# Tuning a minibinder against SlyA

The target is the transcriptional regulator SlyA from Eubacteriales.

Target sequence: MKKDCIGNDIRILSHQIHRWIENSPNKKKIDSVTGANAWIIGYISDKTKNNEDVFQKDLEKNFEITRSTASKVVNLMVEKGMVERQSVPWDARLKKLILTDKGREIDELMLEDFSVVEETLSKGFSEQELEQFFDYMHRMQQNMKDGFCNIGLKK

Starting binder sequence: PPSVAERLRRRYEERGAAAFLAYAARALREGRLDPEARDAVEAILERLIREGNPRAYYFMLFELDR

Modelled complex:
Amino acid sequence: MKKDCIGNDIRILSHQIHRWIENSPNKKKIDSVTGANAWIIGYISDKTKNNEDVFQKDLEKNFEITRSTASKVVNLMVEKGMVERQSVPWDARLKKLILTDKGREIDELMLEDFSVVEETLSKGFSEQELEQFFDYMHRMQQNMKDGFCNIGLKK
Amino acid sequence: PPSVAERLRRRYEERGAAAFLAYAARALREGRLDPEARDAVEAILERLIREGNPRAYYFMLFELDR
């Protein structure tokens, strides 16, 4: 077997990235305060950045969860200080969901780890070297897609 | 009639990337995606990752790659 194997090296690198993030202080902090519910933080963050209000019914609809489940998750995030309910000016009975400063900090930690990993991977490479690397990667990805078509895995 | 993949792309376009990723993660954990639907989710993830969406990158690492 040859020493260098594209598929093996890609899998080794992917595993190294996964272990780095899994063991990061940011990931541990995120998991400790959100458990399995970090996805709600990201959803509210993205909607708020787009000036779109988020209500509990939106969670029920968009994530296909029961009102009871949505209420439990929202209440937990409120108790943890990540989310708060805020009245809207046009209907006193409606409460939109917004991130607190703590909730925004958690969302930013997720994105920070991504930036750190990319900086670490790219260290020591020129812009031109990275452009060539991405071209090689894209061409290999295309070869794999063409291989699916060639063996009749059309869907 | 639109394919399963086409319907999933339309859902992403209507609800945005964050809603799509959260839905996909839950559906994967619950075993609710047949193989064709999984392929469509992966195609959408590839597009999002290529566009530089960091949430899609995290999804690939922690929900698909094990």
């Amino acid at each position: 077997m040859k020493k260098d194997c594209i598929g093996n090296d890609i899998r080794i690198l992917s595993h190294q990235i996964h272990r780095w993030i899994e063991n990061s202080p940011n990931k541990k902090k995120i998991d400790s305060v959100t458990g399995a519910n970090a996805w709600i933080i990201g959803y509210i963050s993205d909607k708020t950045k787009n000036n779109e209000d988020v209500f509990q019914k939106d969670l029920e609809k968009n994530f296909e969860i029961t009102r009871s489940t949505a209420s439990k998750v929202v209440n937990l995030m409120v108790e943890k200080g990540m989310v708060e309910r805020q009245s809207v000016p046009w209907d006193a009975r409606l409460k939109k969901l917004i991130l607190t400063d703590k909730g925004r900090e958690i969302d930013e930690l997720m994105l920070e780890d991504f930036s750190v990993v990319e900086e670490t991977l790219s260290k020591g490479f020129s812009e031109q070297e990275l452009e060539q690397f991405f071209d090689y990667m894209h061409r290999m990805q295309q070869n794999m897609k063409d291989g699916f078509c060639n063996i009749g895995l059309k869907k | 009639p639109p394919s399963v993949a086409e319907r999933l792309r339309r859902r992403y376009e209507e609800r945005g990337a964050a809603a799509f990723l959260a839905y996909a993660a839950r559906a994967l954990r619950e075993g609710r995606l047949d193989p064709e639907a999984r392929d469509a989710v992966e195609a959408i993830l590839e597009r999002l990752i290529r566009e530089g969406n960091p949430r899609a990158y995290y999804f690939m690492l922690f929900e698909l790659d094990r």

All structures and effects on binding described here are computed predictions, not laboratory measurements.

## Helix 2 and the target's aromatic patch

The first mutant has valine in place of the binder's Arg26, and the modelled interaction gets stronger. The starting design cannot be placed reliably on SlyA, so there are no old contacts to compare. The new valine, on helix 2, rests against the target's Trp39, whose broad ring probably suits a nonpolar neighbor better than a charged one. This mutant becomes the baseline.

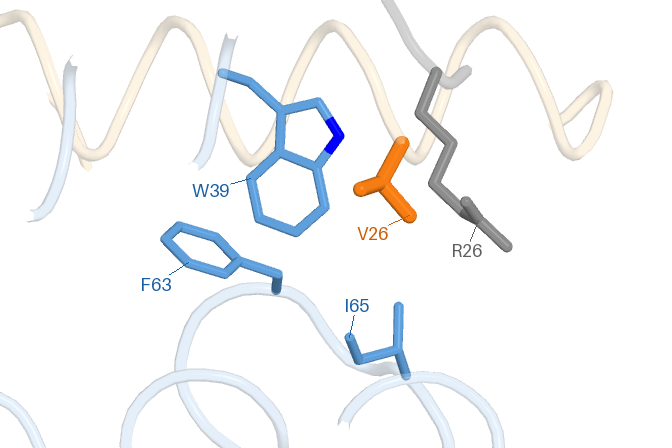
Valine in place of Arg26, with the old side chain in gray, the new one in orange and the target's Trp39, Phe63 and Ile65 in blue. In every panel, a dashed line is a polar contact in that particular model; the text follows the consensus of the predictions, so the two can differ.

Methionine in place of the binder's Ala22 is predicted to be harmless but no help. Alanine already touches the target's Trp39 and Phe63, and methionine extends that to Tyr43 and Leu59, while binder Glu46 loses a salt bridge to target Lys145. The longer reach brings no net benefit, so Ala22 stays.

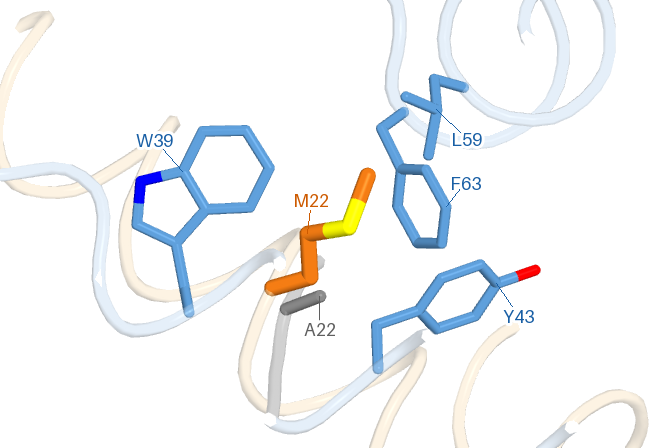
Methionine in place of Ala22, near the target's Trp39, Tyr43, Leu59 and Phe63.

## Helix 4 and the loop before it

With isoleucine in place of the binder's Phe62, the modelled interaction is about the same. The ring lies against the target's His18, Ile21, Glu22 and Lys27, whereas isoleucine reaches only Ile21 and Lys27. A smaller hydrophobic group seems sufficient here, though the baseline keeps phenylalanine.

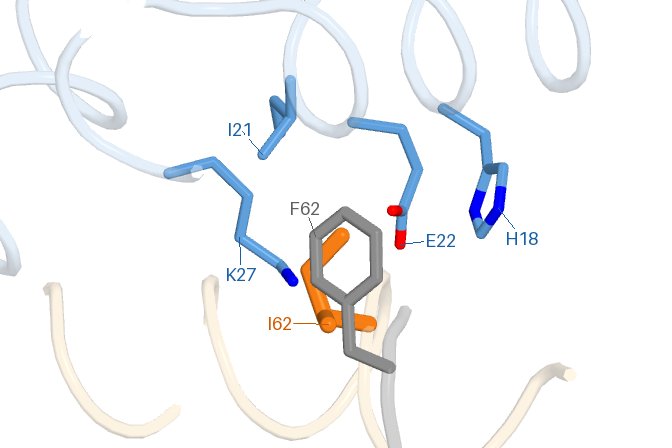
Isoleucine in place of Phe62, with the target's His18, Ile21, Glu22 and Lys27.

Tyrosine in place of the binder's Gly52 is predicted to be very harmful. This loop glycine only grazes the target's Phe114, yet the mutant has no dependable binding arrangement at all. So slight a contact cannot explain that. Glycine allows backbone angles that other residues find costly, so the loop may need that freedom, or may lack room for a ring. Gly52 is retained.

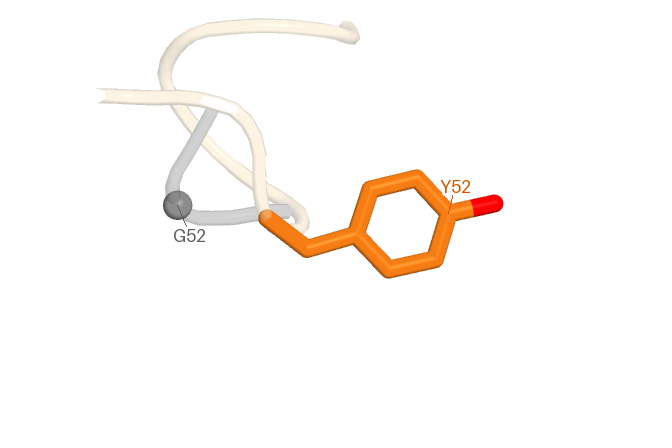
Tyrosine in place of Gly52, laid onto the earlier design's pose, with no target residue near enough to draw.

## Side chains along helices 2 and 4

Putting tryptophan in place of the binder's Tyr23 leaves the modelled interaction essentially unchanged. Both residues sit against the target's Phe63 and Glu64 and hydrogen bond to Glu64. One polar aromatic apparently does the same job as the other, and the change is not adopted.

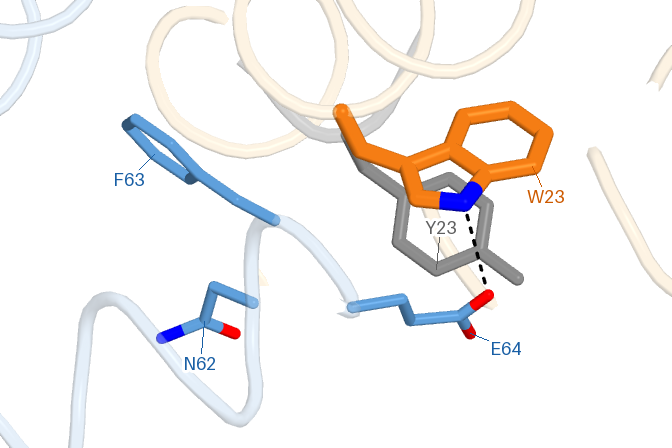
Tryptophan in place of Tyr23, beside the target's Asn62, Phe63 and Glu64.

The mutant with histidine in place of the binder's Leu61 is predicted to be neutral. Leucine leans on the target's His18, and histidine keeps that contact while adding a hydrogen bond. The bond may only repay the cost of taking a polar group out of water. Leucine stays.

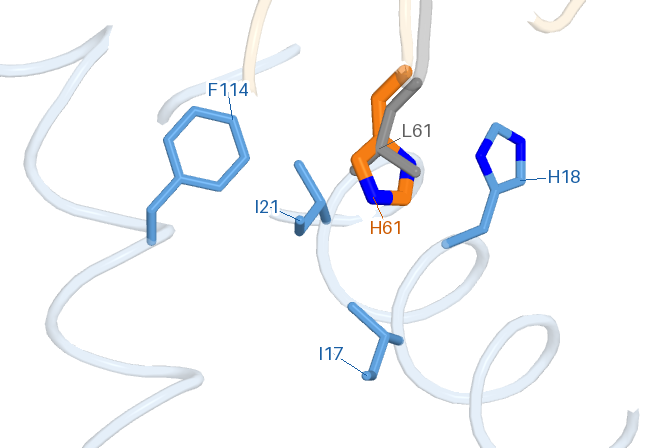
Histidine in place of Leu61, among the target's Ile17, His18, Ile21 and Phe114.

Alanine in place of the binder's Tyr57 is predicted to be helpful. Tyrosine touches the target's Ile17 and Phe114, and alanine keeps only Phe114. Other contacts shift: binder Leu61 reaches target Phe114, binder Ala22 meets target Tyr43, and binder Arg29 hydrogen bonds to target Asn37, while the binder's Pro54 and Tyr58 give up some packing. Removing the rigid ring may let the helices settle more comfortably. Ala57 joins the baseline.

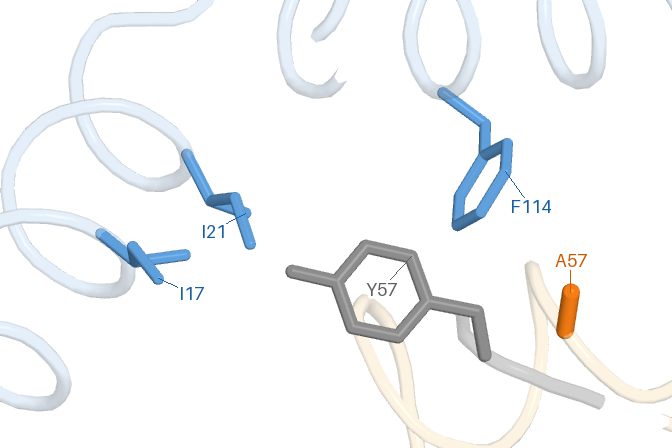
Alanine in place of Tyr57, with the target's Ile17, Ile21 and Phe114.

With methionine in place of the binder's Val26, the modelled interaction holds steady. The side chain trades the target's Trp39 for Phe63 and Ile65, and binder Arg29 loses its bond to target Asn37. This looks like an even exchange of nonpolar contacts, and valine remains.

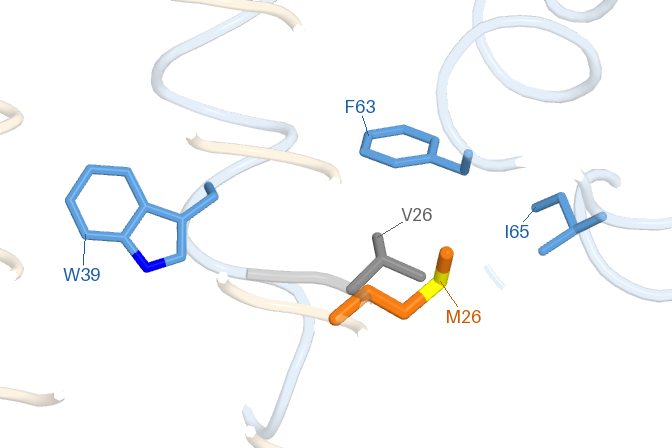
Methionine in place of Val26, near the target's Trp39, Phe63 and Ile65.

## The start of helix 4

Glutamate in place of the binder's Arg55 makes the modelled interaction much weaker. Arginine lies against the target's Gly42 and Asp46 and forms salt bridges with Asp46 and Asp107, despite the target's Lys49 nearby. Glutamate loses both bridges and merely brushes the target's Trp39 and Leu111. The likely cause is that two acidic groups lose their positive partner and face another acid instead. Arg55 stays.

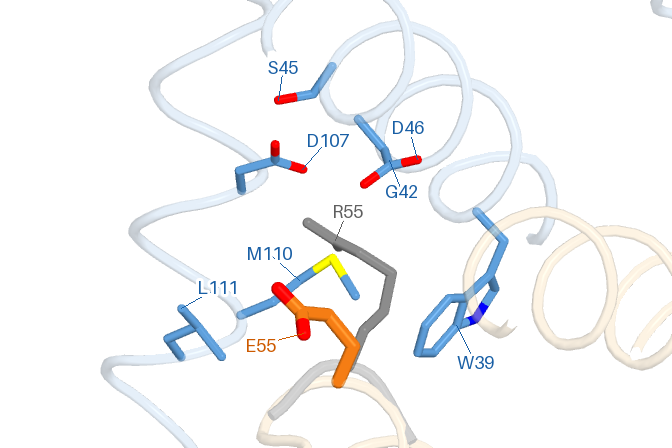
Glutamate in place of Arg55, with target residues including Trp39, Asp46, Asp107 and Leu111.

Arginine in place of the binder's Ala57 is predicted to be harmless, without any gain. Both touch the target's Phe114, although the mutant loses hydrogen bonds elsewhere to the target's Glu64 and Asn37. Since a long, flexible residue is tolerated, tyrosine's drawback is probably its shape more than its size. The baseline keeps alanine.

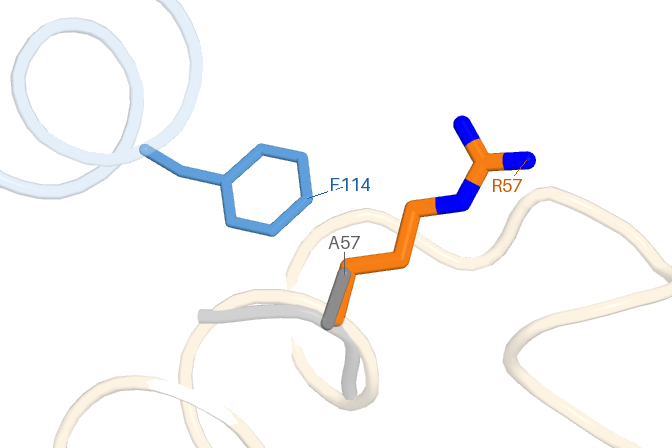
Arginine in place of Ala57, next to the target's Phe114.

## Around the target's Lys61 to Glu64

With leucine in place of the binder's Tyr23, the modelled interaction gets stronger. Leucine keeps the contacts with the target's Phe63 and Glu64 but drops the hydrogen bond to Glu64. The contacts alone do not explain the gain, though a compact aliphatic group may fit better than either aromatic. Leu23 is carried forward.

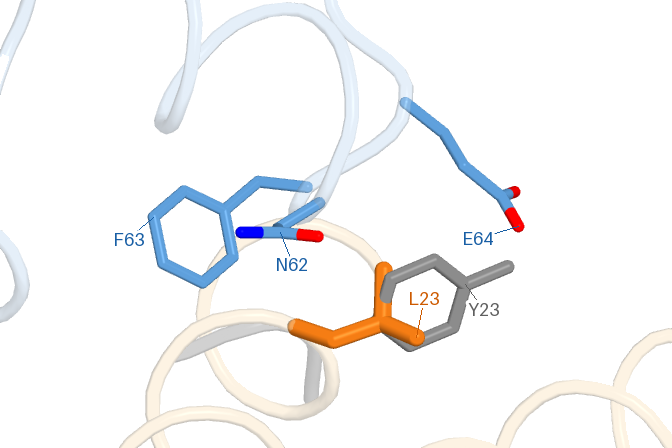
Leucine in place of Tyr23, beside the target's Asn62, Phe63 and Glu64.

Methionine in place of the binder's Val26, now tested alongside Leu23, is again predicted to be neutral. It leaves the target's Trp39 for Phe63, while the binder's Arg55 and Phe59 pick up that tryptophan and its Leu23 loses that phenylalanine. The packing seems simply redistributed, so Val26 stays.

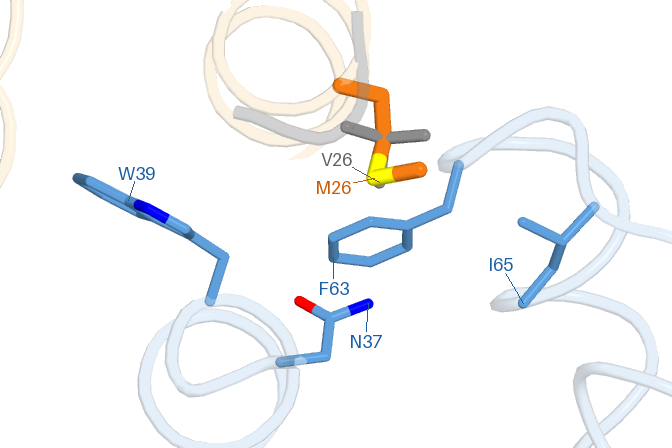
Methionine in place of Val26, with the target's Asn37, Trp39, Phe63 and Ile65.

Aspartate in place of the binder's Arg15 is predicted to be helpful. This helix 1 arginine holds a positive charge near the target's Lys61, whereas aspartate forms a salt bridge with it. Among other shifts, binder Arg11 gains a hydrogen bond to target Asn62. Turning repulsion into attraction is the simplest explanation, and Asp15 enters the baseline.

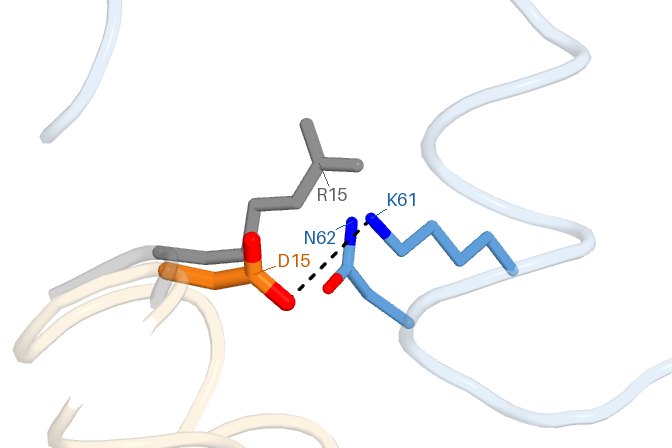
Aspartate in place of Arg15, near the target's Lys61 and Asn62.

Serine in place of the binder's Ala22 weakens the modelled interaction. Both contact the target's Asn62 and Phe63, but binder Arg29 loses a hydrogen bond to the backbone of target Ala36, and binder Arg32 loses its salt bridge to target Glu64. Methionine's earlier neutral result suggests that the trouble is a polar hydroxyl against an aromatic surface. Alanine is kept.

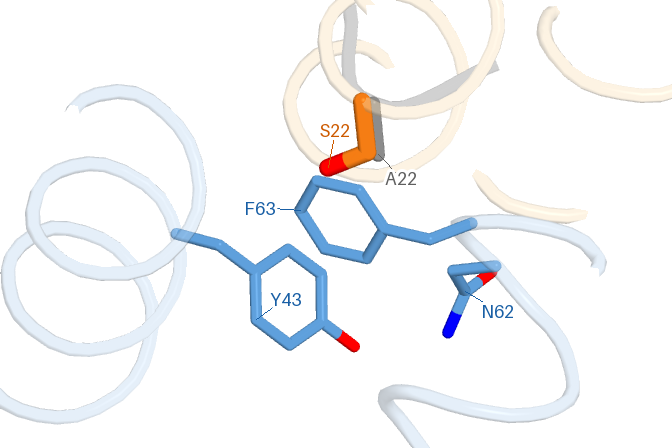
Serine in place of Ala22, with the target's Tyr43, Asn62 and Phe63.

## Around the target's Trp39

Leucine in place of the binder's Ala25 strengthens the modelled interaction. Both touch the target's Trp39, but leucine plausibly covers more of the ring. Binder Glu63 also gains a hydrogen bond to that tryptophan. The gain comes even though binder Glu30 now sits near the like-charged target Glu64, and Leu25 is adopted.

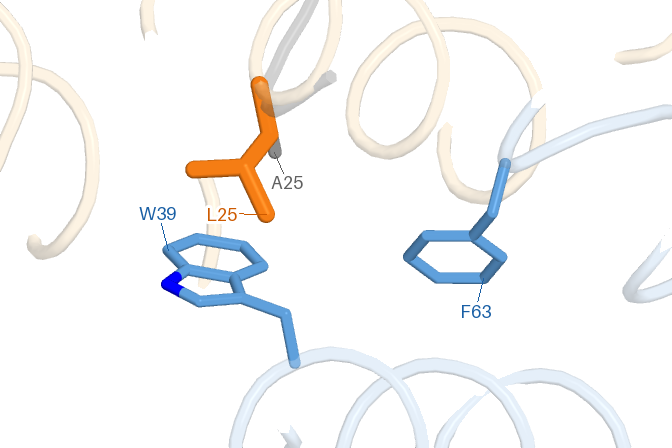
Leucine in place of Ala25, beside the target's Trp39 and Phe63.

Tryptophan in place of the binder's Glu63 is predicted to be harmful. It still touches the target's Trp39 but loses the hydrogen bond, and binder Tyr58 no longer contacts that ring. Glutamate can accept a bond from the indole NH, which probably matters more here than added bulk. Glu63 stays.

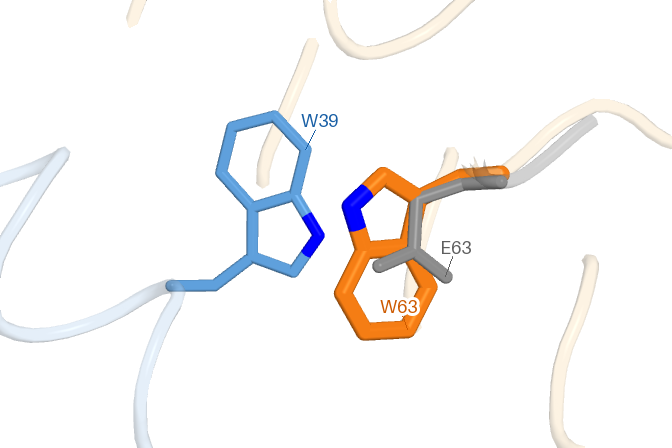
Tryptophan in place of Glu63, next to the target's Trp39.

## The interface as a whole

The best design of the series carries Asp15, Leu23, Leu25, Val26 and Ala57. Its modelled interaction is much stronger than the starting design's, and its interface is confidently predicted.

Final binder sequence: PPSVAERLRRRYEEDGAAAFLALALVALREGRLDPEARDAVEAILERLIREGNPRAAYFMLFELDR

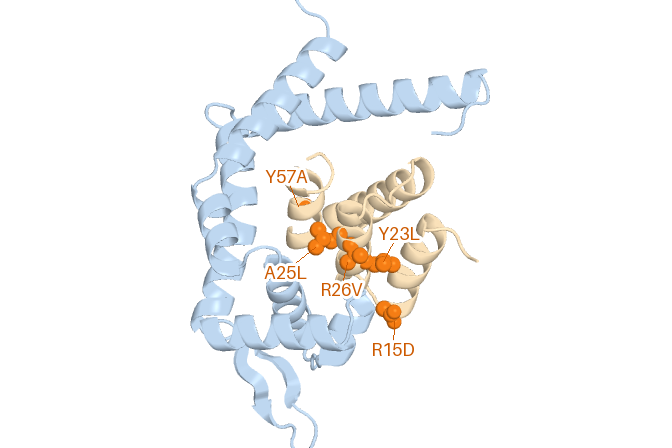
The final complex, with the target in pale blue, the binder in pale orange and side chains that differ from the start as orange spheres.

The predictions favor a nonpolar face on binder helix 2 against the target's Trp39 and the stretch around Phe63: alanine or methionine at 22, leucine at 23 and 25, and valine or methionine at 26. On helix 4, the binder's Ala57, Leu61 and Phe62 cover a second hydrophobic patch, formed by the target's Ile17, Ile21, Phe114 and Val117, although positions 57 and 61 tolerate some polarity.

They also favor matched polar partners: positive binder Arg55 for the target's Asp46 and Asp107, negative binder Asp15 for the target's Lys61, and a hydrogen bond acceptor at binder position 63 for the target's Trp39. The binder changes most worth avoiding, by these predictions, are a bulky ring in place of Gly52 and a charge reversal at 55, followed by serine at 22 and tryptophan at 63.